# Case study: an antibody Fv against a DUF397 domain-containing protein

The target is a DUF397 domain-containing protein from Actinomycetes.

Target sequence: MDQAPNGIPAGQLPSTVVWQKSRRSNPSGNCVEMAALPDGAIAVRNSRDPQGPALVYTMDEIIAFVEGARDGDFDNLIG

Starting antibody, heavy chain then light chain: VH: EVQLVESGGGLVQPGGSLRLSCAASGFDSNNVFMNWVRQAPGKGLEWVGFIRSKPNGGTTEYSTSVKGRFTISRDNSKNTLYLQMNSLRAEDTAVYYCARFSFSPALSFWGQGTLVTVSS VL: DIQMTQSPSSLSASVGDRVTITCRASSSVNDLHWYQQKPGKAPKLLIYDASKLESGVPSRFSGSGSGTDYTLTISSLQPEDFATYYCQQVENAIITFGQGTKLEIK

Structure prediction before any mutation:
């Protein structure tokens, strides 16, 4: 079974999914948005380009990213 | 390996109730949209409804032919999808399939079906 | 609801023939998929998003179309292609199937 292609235009993803952003993000935009696709993969897009390319990850990859971020694995990129 | 196994079909009188189950394995059904599709003997496929994944709110959508009479739910602890059918009618006689959406969304995995017969 | 009408309702063809099945939507759709169902079996996804071949499906199957008019083509019919074929759309969270096309092998 094929996954959504990485880089798929987010405008081509189903309208039935819900895009979400962190409560830490400014409500007026300019944020990382993520959506759970109907097959369980996770799509990530830039809110400034909501019809543009989305990166697609497995659930396991996103779990590792979220847990790693919580552990500080990317802190050097924001300091 | 992804597997879907329906159960709970049988003979029921008009006006009766029946609950179907769909046991999922090889994936976490909470993270996936899940569907019921039915097929009356000798007839075509008819979508019954779906339940959204938990990240998408877990909400349900139904065809007009069953809305108000059927309820789709899932049991997180058992990785199992349910179809509660109430006020059954003769036209509800069918093989009932559970099916999983792909991203696009197409029905990429199907169970083998369970037969429901509504007859006096 | 969008209605999906398939043509023909049934047909007979010989091994090696090219077969075309059409699906017409009552209004424009964006998500059109094709399924094969053999007697006594669950449906199997063949084509998604009008033209994309599902993994494991032979290349003799192809799909085309947009808007309201879609086709499924089998370029060289094989004995195992005896089945009923369905189109399916999703619009506004409502799923509709065509009534089916029964393909019989002579």
């Amino acid at each position: 079974m094929d996954q959504a292609p990485n880089g798929i235009p987010a405008g081509q993803l189903p309208s039935t999914v819900v895009w979400q952003k962190s409560r830490r993000s400014n409500p007026s935009g300019n944020c990382v948005e993520m959506a759970a696709l109907p097959d369980g993969a996770i799509a990530v897009r830039n809110s400034r380009d909501p019809q543009g390319p989305a990166l697609v990850y497995t659930m396991d990859e996103i779990i590792a990213f979220v847990e790693g971020a919580r552990d500080g694995d990317f802190d050097n990129l924001i300091g | 390996e992804v597997q879907l196994v329906e159960s709970g079909g049988g003979l029921v009188q008009p006006g009766g109730s029946l609950r179907l189950s769909c046991a999922a394995s090889g994936f976490d059904s909470n993270n996936v949209f899940m569907n019921w599709v039915r097929q009356a003997p000798g007839k075509g496929l008819e979508w019954v409804g779906f339940i959204r994944s938990k990240p998408n709110g877990g909400t349900t959508e139904y065809s007009t032919s069953v809305k108000g009479r059927f309820t789709i739910s899932r049991d997180n602890s058992k990785n199992t999808l349910y179809l509660q059918m109430n006020s059954l009618r003769a036209e509800d006689t069918a093989v009932y399939y559970c099916a999983r959406f792909s991203f696009s969304p197409a029905l990429s995995f199907w169970g083998q079906g369970t037969l429901v017969t509504v007859s006096s | 609801d969008i209605q999906m009408t398939q043509s023909p309702s049934s047909l007979s063809a010989s091994v090696g023939d090219r077969v075309t099945i059409t699906c017409r939507a009552s209004s424009s759709v964006n998500d059109l998929h094709w399924y094969q169902q053999k007697p006594g079996k669950a449906p199997k996804l063949l084509i998604y998003d009008a033209s994309k071949l599902e993994s494991g499906v032979p290349s003799r199957f192809s799909g085309s179309g947009s808007g309201t008019d879609y086709t499924l083509t089998i370029s060289s019919l094989q004995p195992e292609d005896f089945a009923t074929y369905y189109c399916q759309q999703v619009e506004n969270a409502i799923i509709t199937f065509g009534q089916g096309t029964k393909l019989e092998i002579k």

Every structure and every effect on binding described here is computed from models, not measured, and should be read as a prediction. Residues are numbered sequentially along each chain.

## Heavy-chain S108L

The first mutant changes S108, near the end of the heavy chain's third loop, CDR-H3. The substitution trades a small polar side chain for a larger, greasy one. What S108 touches in the starting antibody is unknown, because the model does not settle on one way of docking it.

Adding S108L to the binder should make binding no different. The mutant has no trustworthy placement either, so no contacts are available to explain the result. The starting antibody remains the working design.

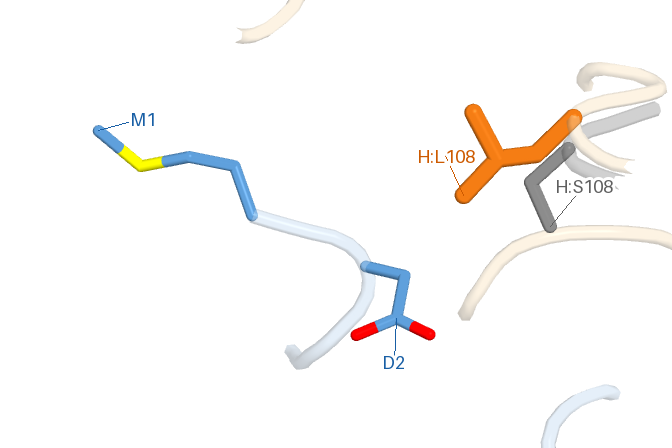
Heavy-chain S108L near target residues M1 and D2, with the old side chain in gray, the new one in orange and the target in blue. The close-ups each come from a single predicted structure, whose polar contacts are dashed; the discussion ignores those that don't recur across predictions.

## Heavy-chain N56L

N56 sits in CDR-H2, the second heavy-chain loop. The substitution replaces its polar amide with a bulkier hydrocarbon side chain. The docking is still unsettled, so the contacts of N56 cannot be stated.

Within the binder, the N56L change is predicted to decrease affinity for the target. Without a reliable placement before or after, the contacts cannot say why. Leucine is set aside and the working design keeps N56.

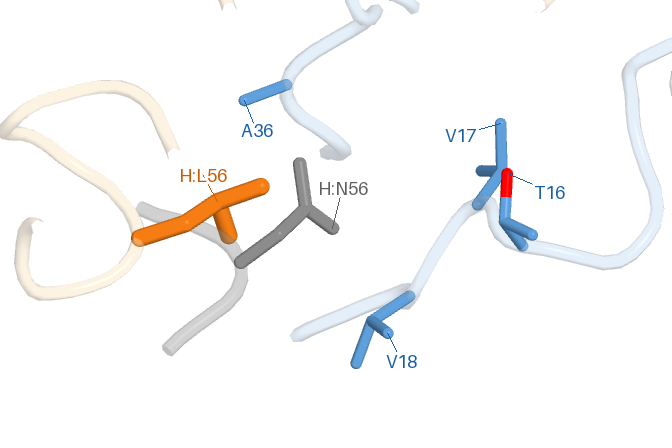
Heavy-chain N56L, drawn with target residues T16, V17, V18 and A36.

## Heavy-chain F103W

This mutant changes F103, in the middle of CDR-H3. Both side chains are aromatic, but tryptophan is larger and carries an N–H group that can hydrogen-bond. The contacts of F103 are unknown for the same reason as before.

Here's my read on F103W: probably a gain in affinity. The model now offers a usable placement, in which W103 packs against the target's Q3, A4, P5, I8, L13 and L37, and its side chain hydrogen-bonds to the backbone of D2. A broad aromatic surface plausibly suits so many nonpolar neighbors, with the N–H group free to serve a polar one. The mutant becomes the working design.

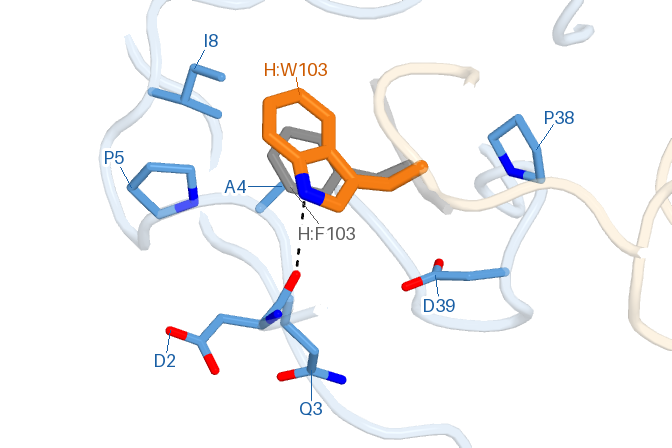
Heavy-chain F103W, drawn with target residues D2, Q3, A4, P5, I8, P38 and D39.

## Light-chain Y48I and E54R

Two light-chain substitutions arrive together. Y48 is a framework residue and E54 lies in CDR-L2; in the working design both pack against the target's M1. Y48I removes an aromatic ring, while E54R reverses a charge.

The pair appears inconsequential for predicted binding. I48 now makes only slight contact with M1, whereas R54 forms a salt bridge with the target's D2, as opposite charges can. Elsewhere, heavy-chain S102 loses its packing on M1, and W103 loses its hydrogen bond to the D2 backbone. The new salt bridge may be offset by these losses, though the two substitutions cannot be judged separately. The working design is unchanged.

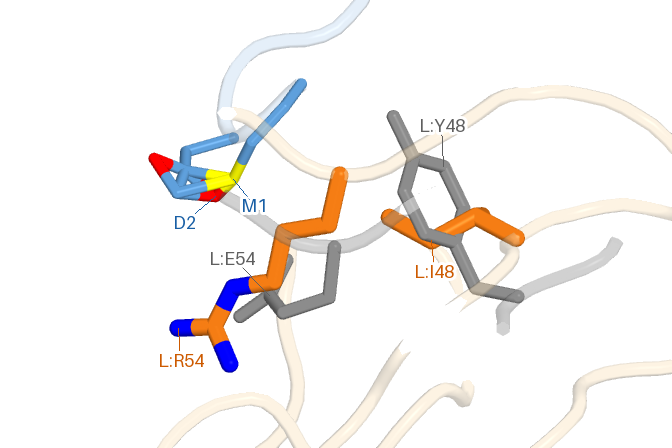
Light-chain Y48I and E54R, drawn with target residues M1 and D2.

## Heavy-chain F33W and S104T

F33, in CDR-H1, packs against the target's T16 and P38, and its backbone hydrogen-bonds with the backbone of P38. S104, in CDR-H3, makes light contact with M1 and P14. The mutant enlarges both side chains: phenylalanine to tryptophan, and serine to threonine, which adds a methyl group.

Adding F33W and S104T to the binder should make binding tighter. Both new residues keep the contacts of the old ones. Around them, N31 gains packing on M59, W103 reaches P14, and the backbone of S102 hydrogen-bonds with that of D39. In exchange, R52 loses a side-chain hydrogen bond to the T16 backbone, P55 loses its packing on A36, and N56 loses its packing on V17. Tryptophan's larger surface may cover T16 and P38 better, but the gain belongs to the pair. Both substitutions are carried forward.

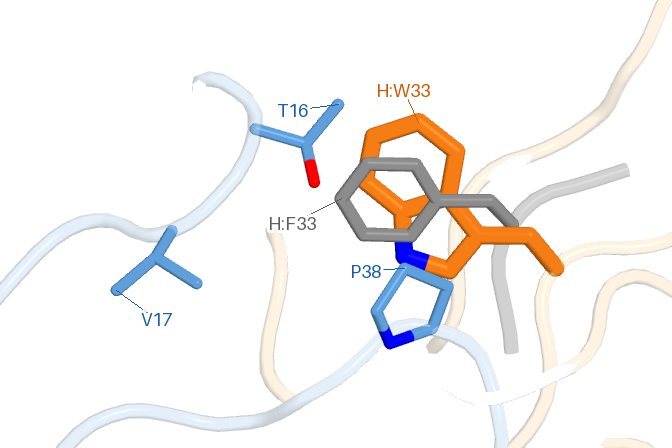
Heavy-chain F33W, drawn with target residues T16, V17 and P38.

## Heavy-chain N30E

N30 is also in CDR-H1, but it has no lasting contact with the target. The substitution swaps a neutral amide for a negatively charged acid of similar shape.

Within the binder, the N30E change is not predicted to alter affinity for the target. E30 finds no lasting contact either, so its charge probably has little nearby to act on. The working design keeps N30.

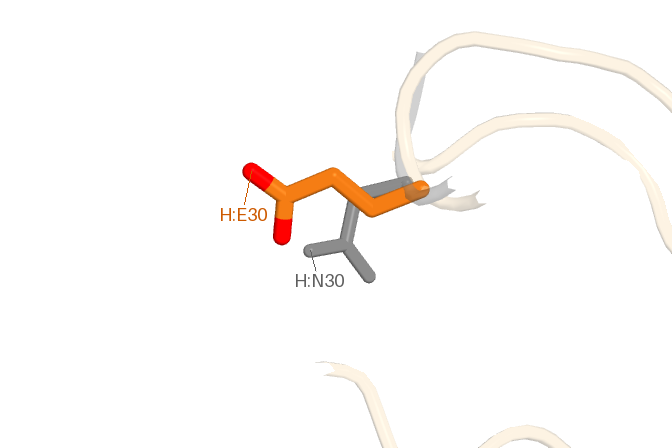
Heavy-chain N30E, with no target residue close enough to be drawn.

## Heavy-chain T104E

The next mutant returns to position 104 in CDR-H3, where T104 lightly touches the target's M1 and P14. Glutamate is longer than threonine and brings a negative charge.

Here's my read on T104E: probably a loss in affinity. E104 keeps only slight contact with P14 and none with M1. There are gains nearby: the N56 side chain hydrogen-bonds to the A36 backbone, and W103 packs on P5 and D39. Yet the backbone bond between S102 and D39 disappears, as does the light-chain E54 side chain's bond to the M1 backbone. A charge is probably a poor partner for nonpolar P14. T104 stays in the working design.

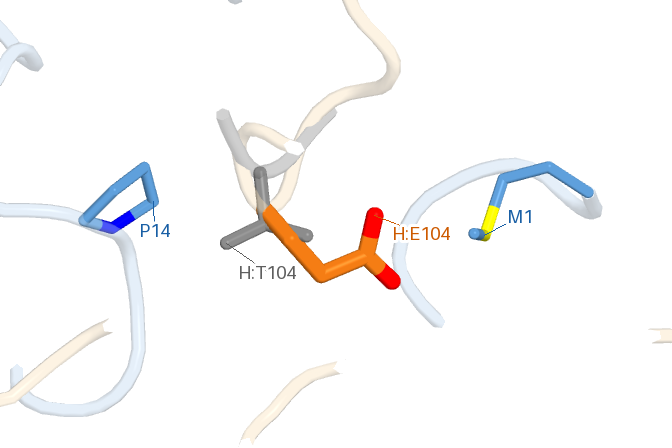
Heavy-chain T104E, drawn with target residues M1 and P14.

## Heavy-chain N31T and F101H

N31, in CDR-H1, packs on the target's M59, and its backbone hydrogen-bonds with that of G40. F101, in CDR-H3, packs on P38. This mutant gives position 31 a smaller side chain and replaces the phenylalanine with histidine, a more polar ring.

The combination appears detrimental to predicted binding, even though T31 and H101 keep the contacts of the residues they replace. N56 gains a side-chain hydrogen bond to the A36 backbone and W103 gains packing on P5, while S102 loses its backbone bond with D39. Histidine may suit nonpolar P38 less well than phenylalanine, but the share of each substitution is unknown. Neither is retained.

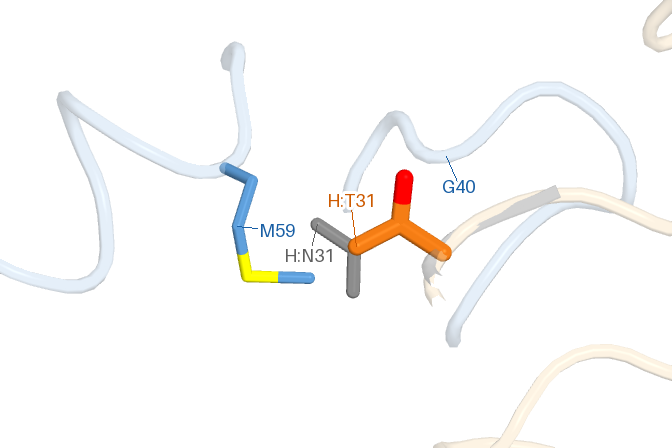
Heavy-chain N31T, drawn with target residues G40 and M59.

## Heavy-chain P55V and light-chain E54Q

P55, in CDR-H2, lightly touches the target's A36 and M59. Light-chain E54 packs on M1, and its side chain hydrogen-bonds to the M1 backbone. The mutant exchanges one nonpolar residue for another at 55 and removes the negative charge at 54.

Adding P55V and E54Q to the binder should make binding weaker. V55 packs on M59 but no longer touches A36, and N31 loses its own packing on M59. Q54 retains only slight contact with M1, without the hydrogen bond. Loss of the acid's interaction may contribute, although the paired changes leave this open. The working design keeps P55 and E54.

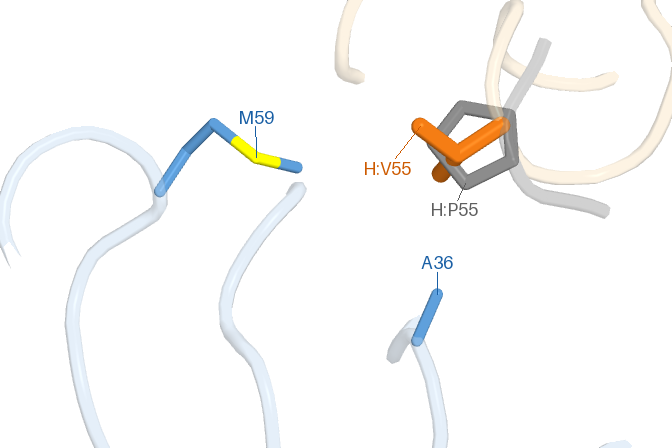
Heavy-chain P55V, drawn with target residues A36 and M59.

## Heavy-chain W103I and S108I

Both substitutions fall in CDR-H3. W103 packs against the target's Q3, A4, I8, L13, P14 and L37, while S108 packs on M1. Isoleucine is nonpolar at either position, but it is smaller than tryptophan and larger than serine.

Within the binder, the paired W103I and S108I change is predicted to decrease affinity for the target by a large margin. The model loses its reliable placement, so new contacts cannot be listed. Isoleucine probably cannot replace the broad aromatic surface at 103, but this mutant does not isolate that effect. The working design retains W103 and S108.

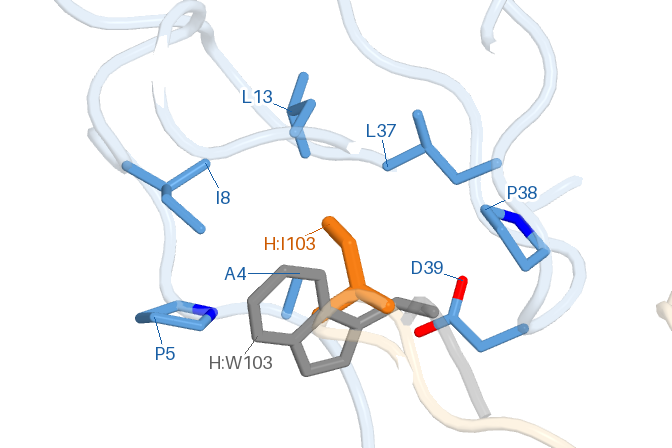
Heavy-chain W103I, drawn with target residues A4, P5, I8, L13, L37, P38 and D39.

## Heavy-chain S108D and light-chain V90Y

S108 still packs on the target's M1. Light-chain V90, in CDR-L3, has no lasting target contact. The mutant introduces an acid at the first position and a large aromatic residue with a hydroxyl group at the second.

Here's my read on S108D with V90Y: probably a gain in affinity. The D108 side chain hydrogen-bonds to the M1 backbone while still packing on that residue, and Y90 now packs on T16. W103 adds packing on P5 and D39, and T104 packs more firmly on M1, although S102 loses its backbone bond with D39. The added polar and aromatic contacts plausibly help, but the credit remains shared. Both substitutions enter the working design.

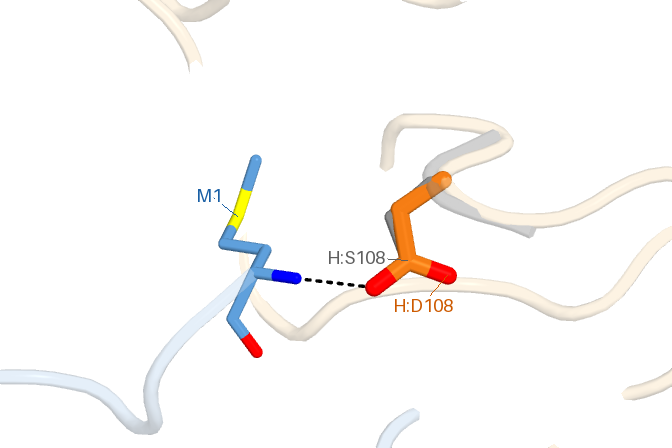
Heavy-chain S108D, drawn with target residue M1.

## Heavy-chain P55A and light-chain Y48W

P55 again offers light contact with the target's A36 and M59, and light-chain Y48 packs on M1. P55A trims a side chain; Y48W enlarges an aromatic one.

The pair appears inconsequential for predicted binding. A55 touches the same two residues lightly, and W48 still packs on M1. Preserving the nonpolar contact at 55 and the aromatic contact at 48 may be enough to hold binding steady. The working design does not change.

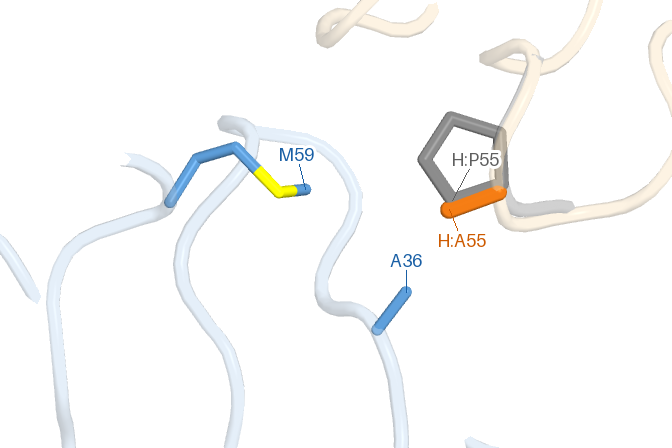
Heavy-chain P55A, drawn with target residues A36 and M59.

## Heavy-chain P55A

Here the CDR-H2 substitution is tried alone. Proline's slight contacts with the target's A36 and M59 are again the ones at stake.

Adding P55A to the binder should make binding no different. Alanine keeps both slight contacts, which suggests that this edge of the interface asks little of the side chain beyond being small and nonpolar. The working design keeps proline.

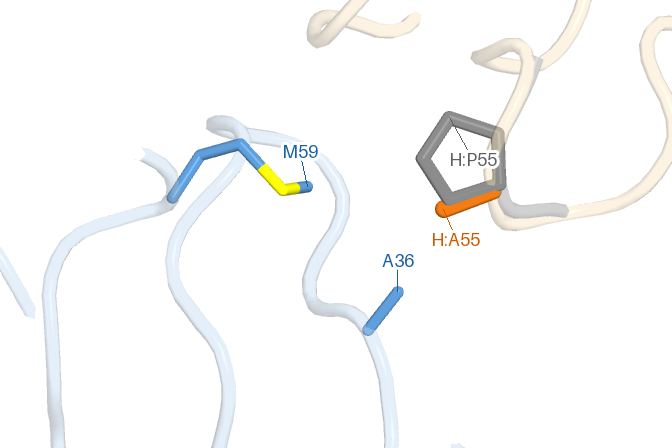
Heavy-chain P55A on its own, drawn with target residues A36 and M59.

## Heavy-chain N56R

N56, in CDR-H2, lightly touches the target's A36 and L37. Arginine is much longer and positively charged.

Within the binder, the N56R change is predicted to decrease affinity for the target by a large margin. The modeled antibody shifts on the target, and R56 touches only A36, slightly. T104 loses its packing on M1, and D108 loses its hydrogen bond to the M1 backbone. Arginine's bulk is a likely problem; leucine, also bulkier than asparagine, was unfavorable here too. N56 stays.

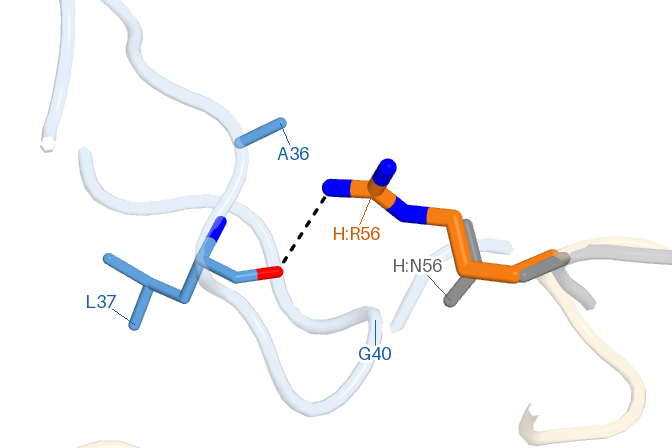
Heavy-chain N56R, with the old binder laid onto the new pose and target residues A36, L37 and G40 drawn.

## Heavy-chain F101W and light-chain Y48W

F101, in CDR-H3, packs on the target's P38, and light-chain Y48 packs on M1. Both substitutions install tryptophan, keeping aromatic character while adding size.

Here's my read on F101W with Y48W: probably a large loss in affinity. No dependable placement survives, so the contacts cannot show the cause. Since Y48W was tolerated alongside P55A, the added size at 101 is the likelier fault. The working design retains both original residues.

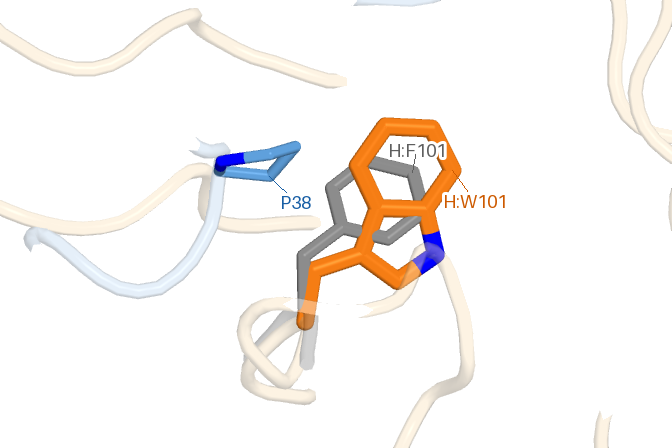
Heavy-chain F101W, with the variant laid onto the earlier design's pose and target residue P38 drawn.

## Heavy-chain F101P and D108R

The last mutant alters two CDR-H3 positions. F101 packs on the target's P38; D108 packs on M1 and hydrogen-bonds through its side chain to the M1 backbone. The substitutions bring a compact nonpolar residue to 101 and reverse the charge at 108.

The pair appears inconsequential for predicted binding. P101 still packs on P38, and the R108 side chain hydrogen-bonds to the D2 backbone instead of that of M1. S102 regains its backbone bond with D39 but loses its packing on M1, while W103 loses its hydrogen bond to D2 and its packing on D39. Exchanged polar contacts may roughly balance. The working design stands.

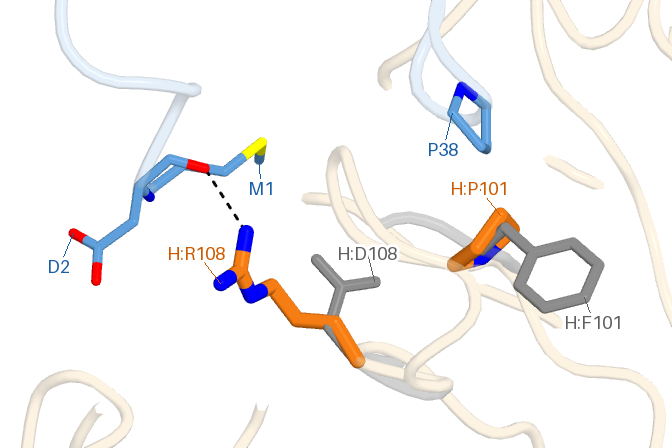
Heavy-chain F101P and D108R, drawn with target residues M1, D2 and P38.

## The resulting design

The best design overall carries heavy-chain F33W, F103W, S104T and S108D, with light-chain V90Y. It is predicted to bind far better than the starting antibody, and its modeled interface is confident.

Final design, heavy chain then light chain: VH: EVQLVESGGGLVQPGGSLRLSCAASGFDSNNVWMNWVRQAPGKGLEWVGFIRSKPNGGTTEYSTSVKGRFTISRDNSKNTLYLQMNSLRAEDTAVYYCARFSWTPALDFWGQGTLVTVSS VL: DIQMTQSPSSLSASVGDRVTITCRASSSVNDLHWYQQKPGKAPKLLIYDASKLESGVPSRFSGSGSGTDYTLTISSLQPEDFATYYCQQYENAIITFGQGTKLEIK

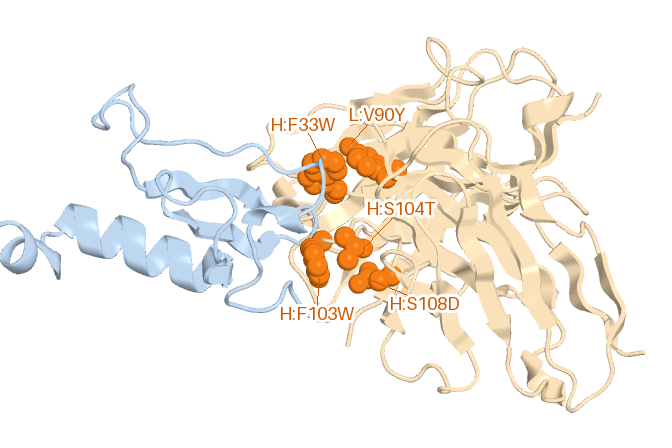
The whole final complex, with the target in pale blue, the binder in pale orange and the side chains that differ from the start as orange spheres.

## What this target wants from a binder

The predictions favor a large aromatic residue at the center of CDR-H3. Heavy-chain W103 covers the target's nonpolar A4, P5, I8, L13, P14 and L37, and its substitution for phenylalanine is a predicted gain on its own. Isoleucine there coincides with a large loss, though S108I accompanies it.

Around T16 and P38, they favor aromatic W33 and a nonpolar residue at heavy-chain 101. Phenylalanine and proline both appear workable at 101; histidine and tryptophan occur only in unfavorable pairs. Light-chain Y90 adds contact with T16, but its separate value is untested.

Near M1 and D2, polar side chains that reach the target's backbone look useful. D108 and light-chain E54 do so in the final model, although arginine at either position appears tolerable in combination. An aromatic residue at light-chain 48 packs well on M1, but may not be essential. Threonine suits heavy-chain 104 better than glutamate.

At the CDR-H2 edge, the advice is to keep N56, since leucine and arginine are both predicted to weaken binding. Position 55 accepts proline or alanine equally. N30 offers little leverage because it lacks lasting target contact.

Above all, the predictions favor matching broad aromatic surface to the nonpolar patch, and avoiding bulk at 56 or charge at 104.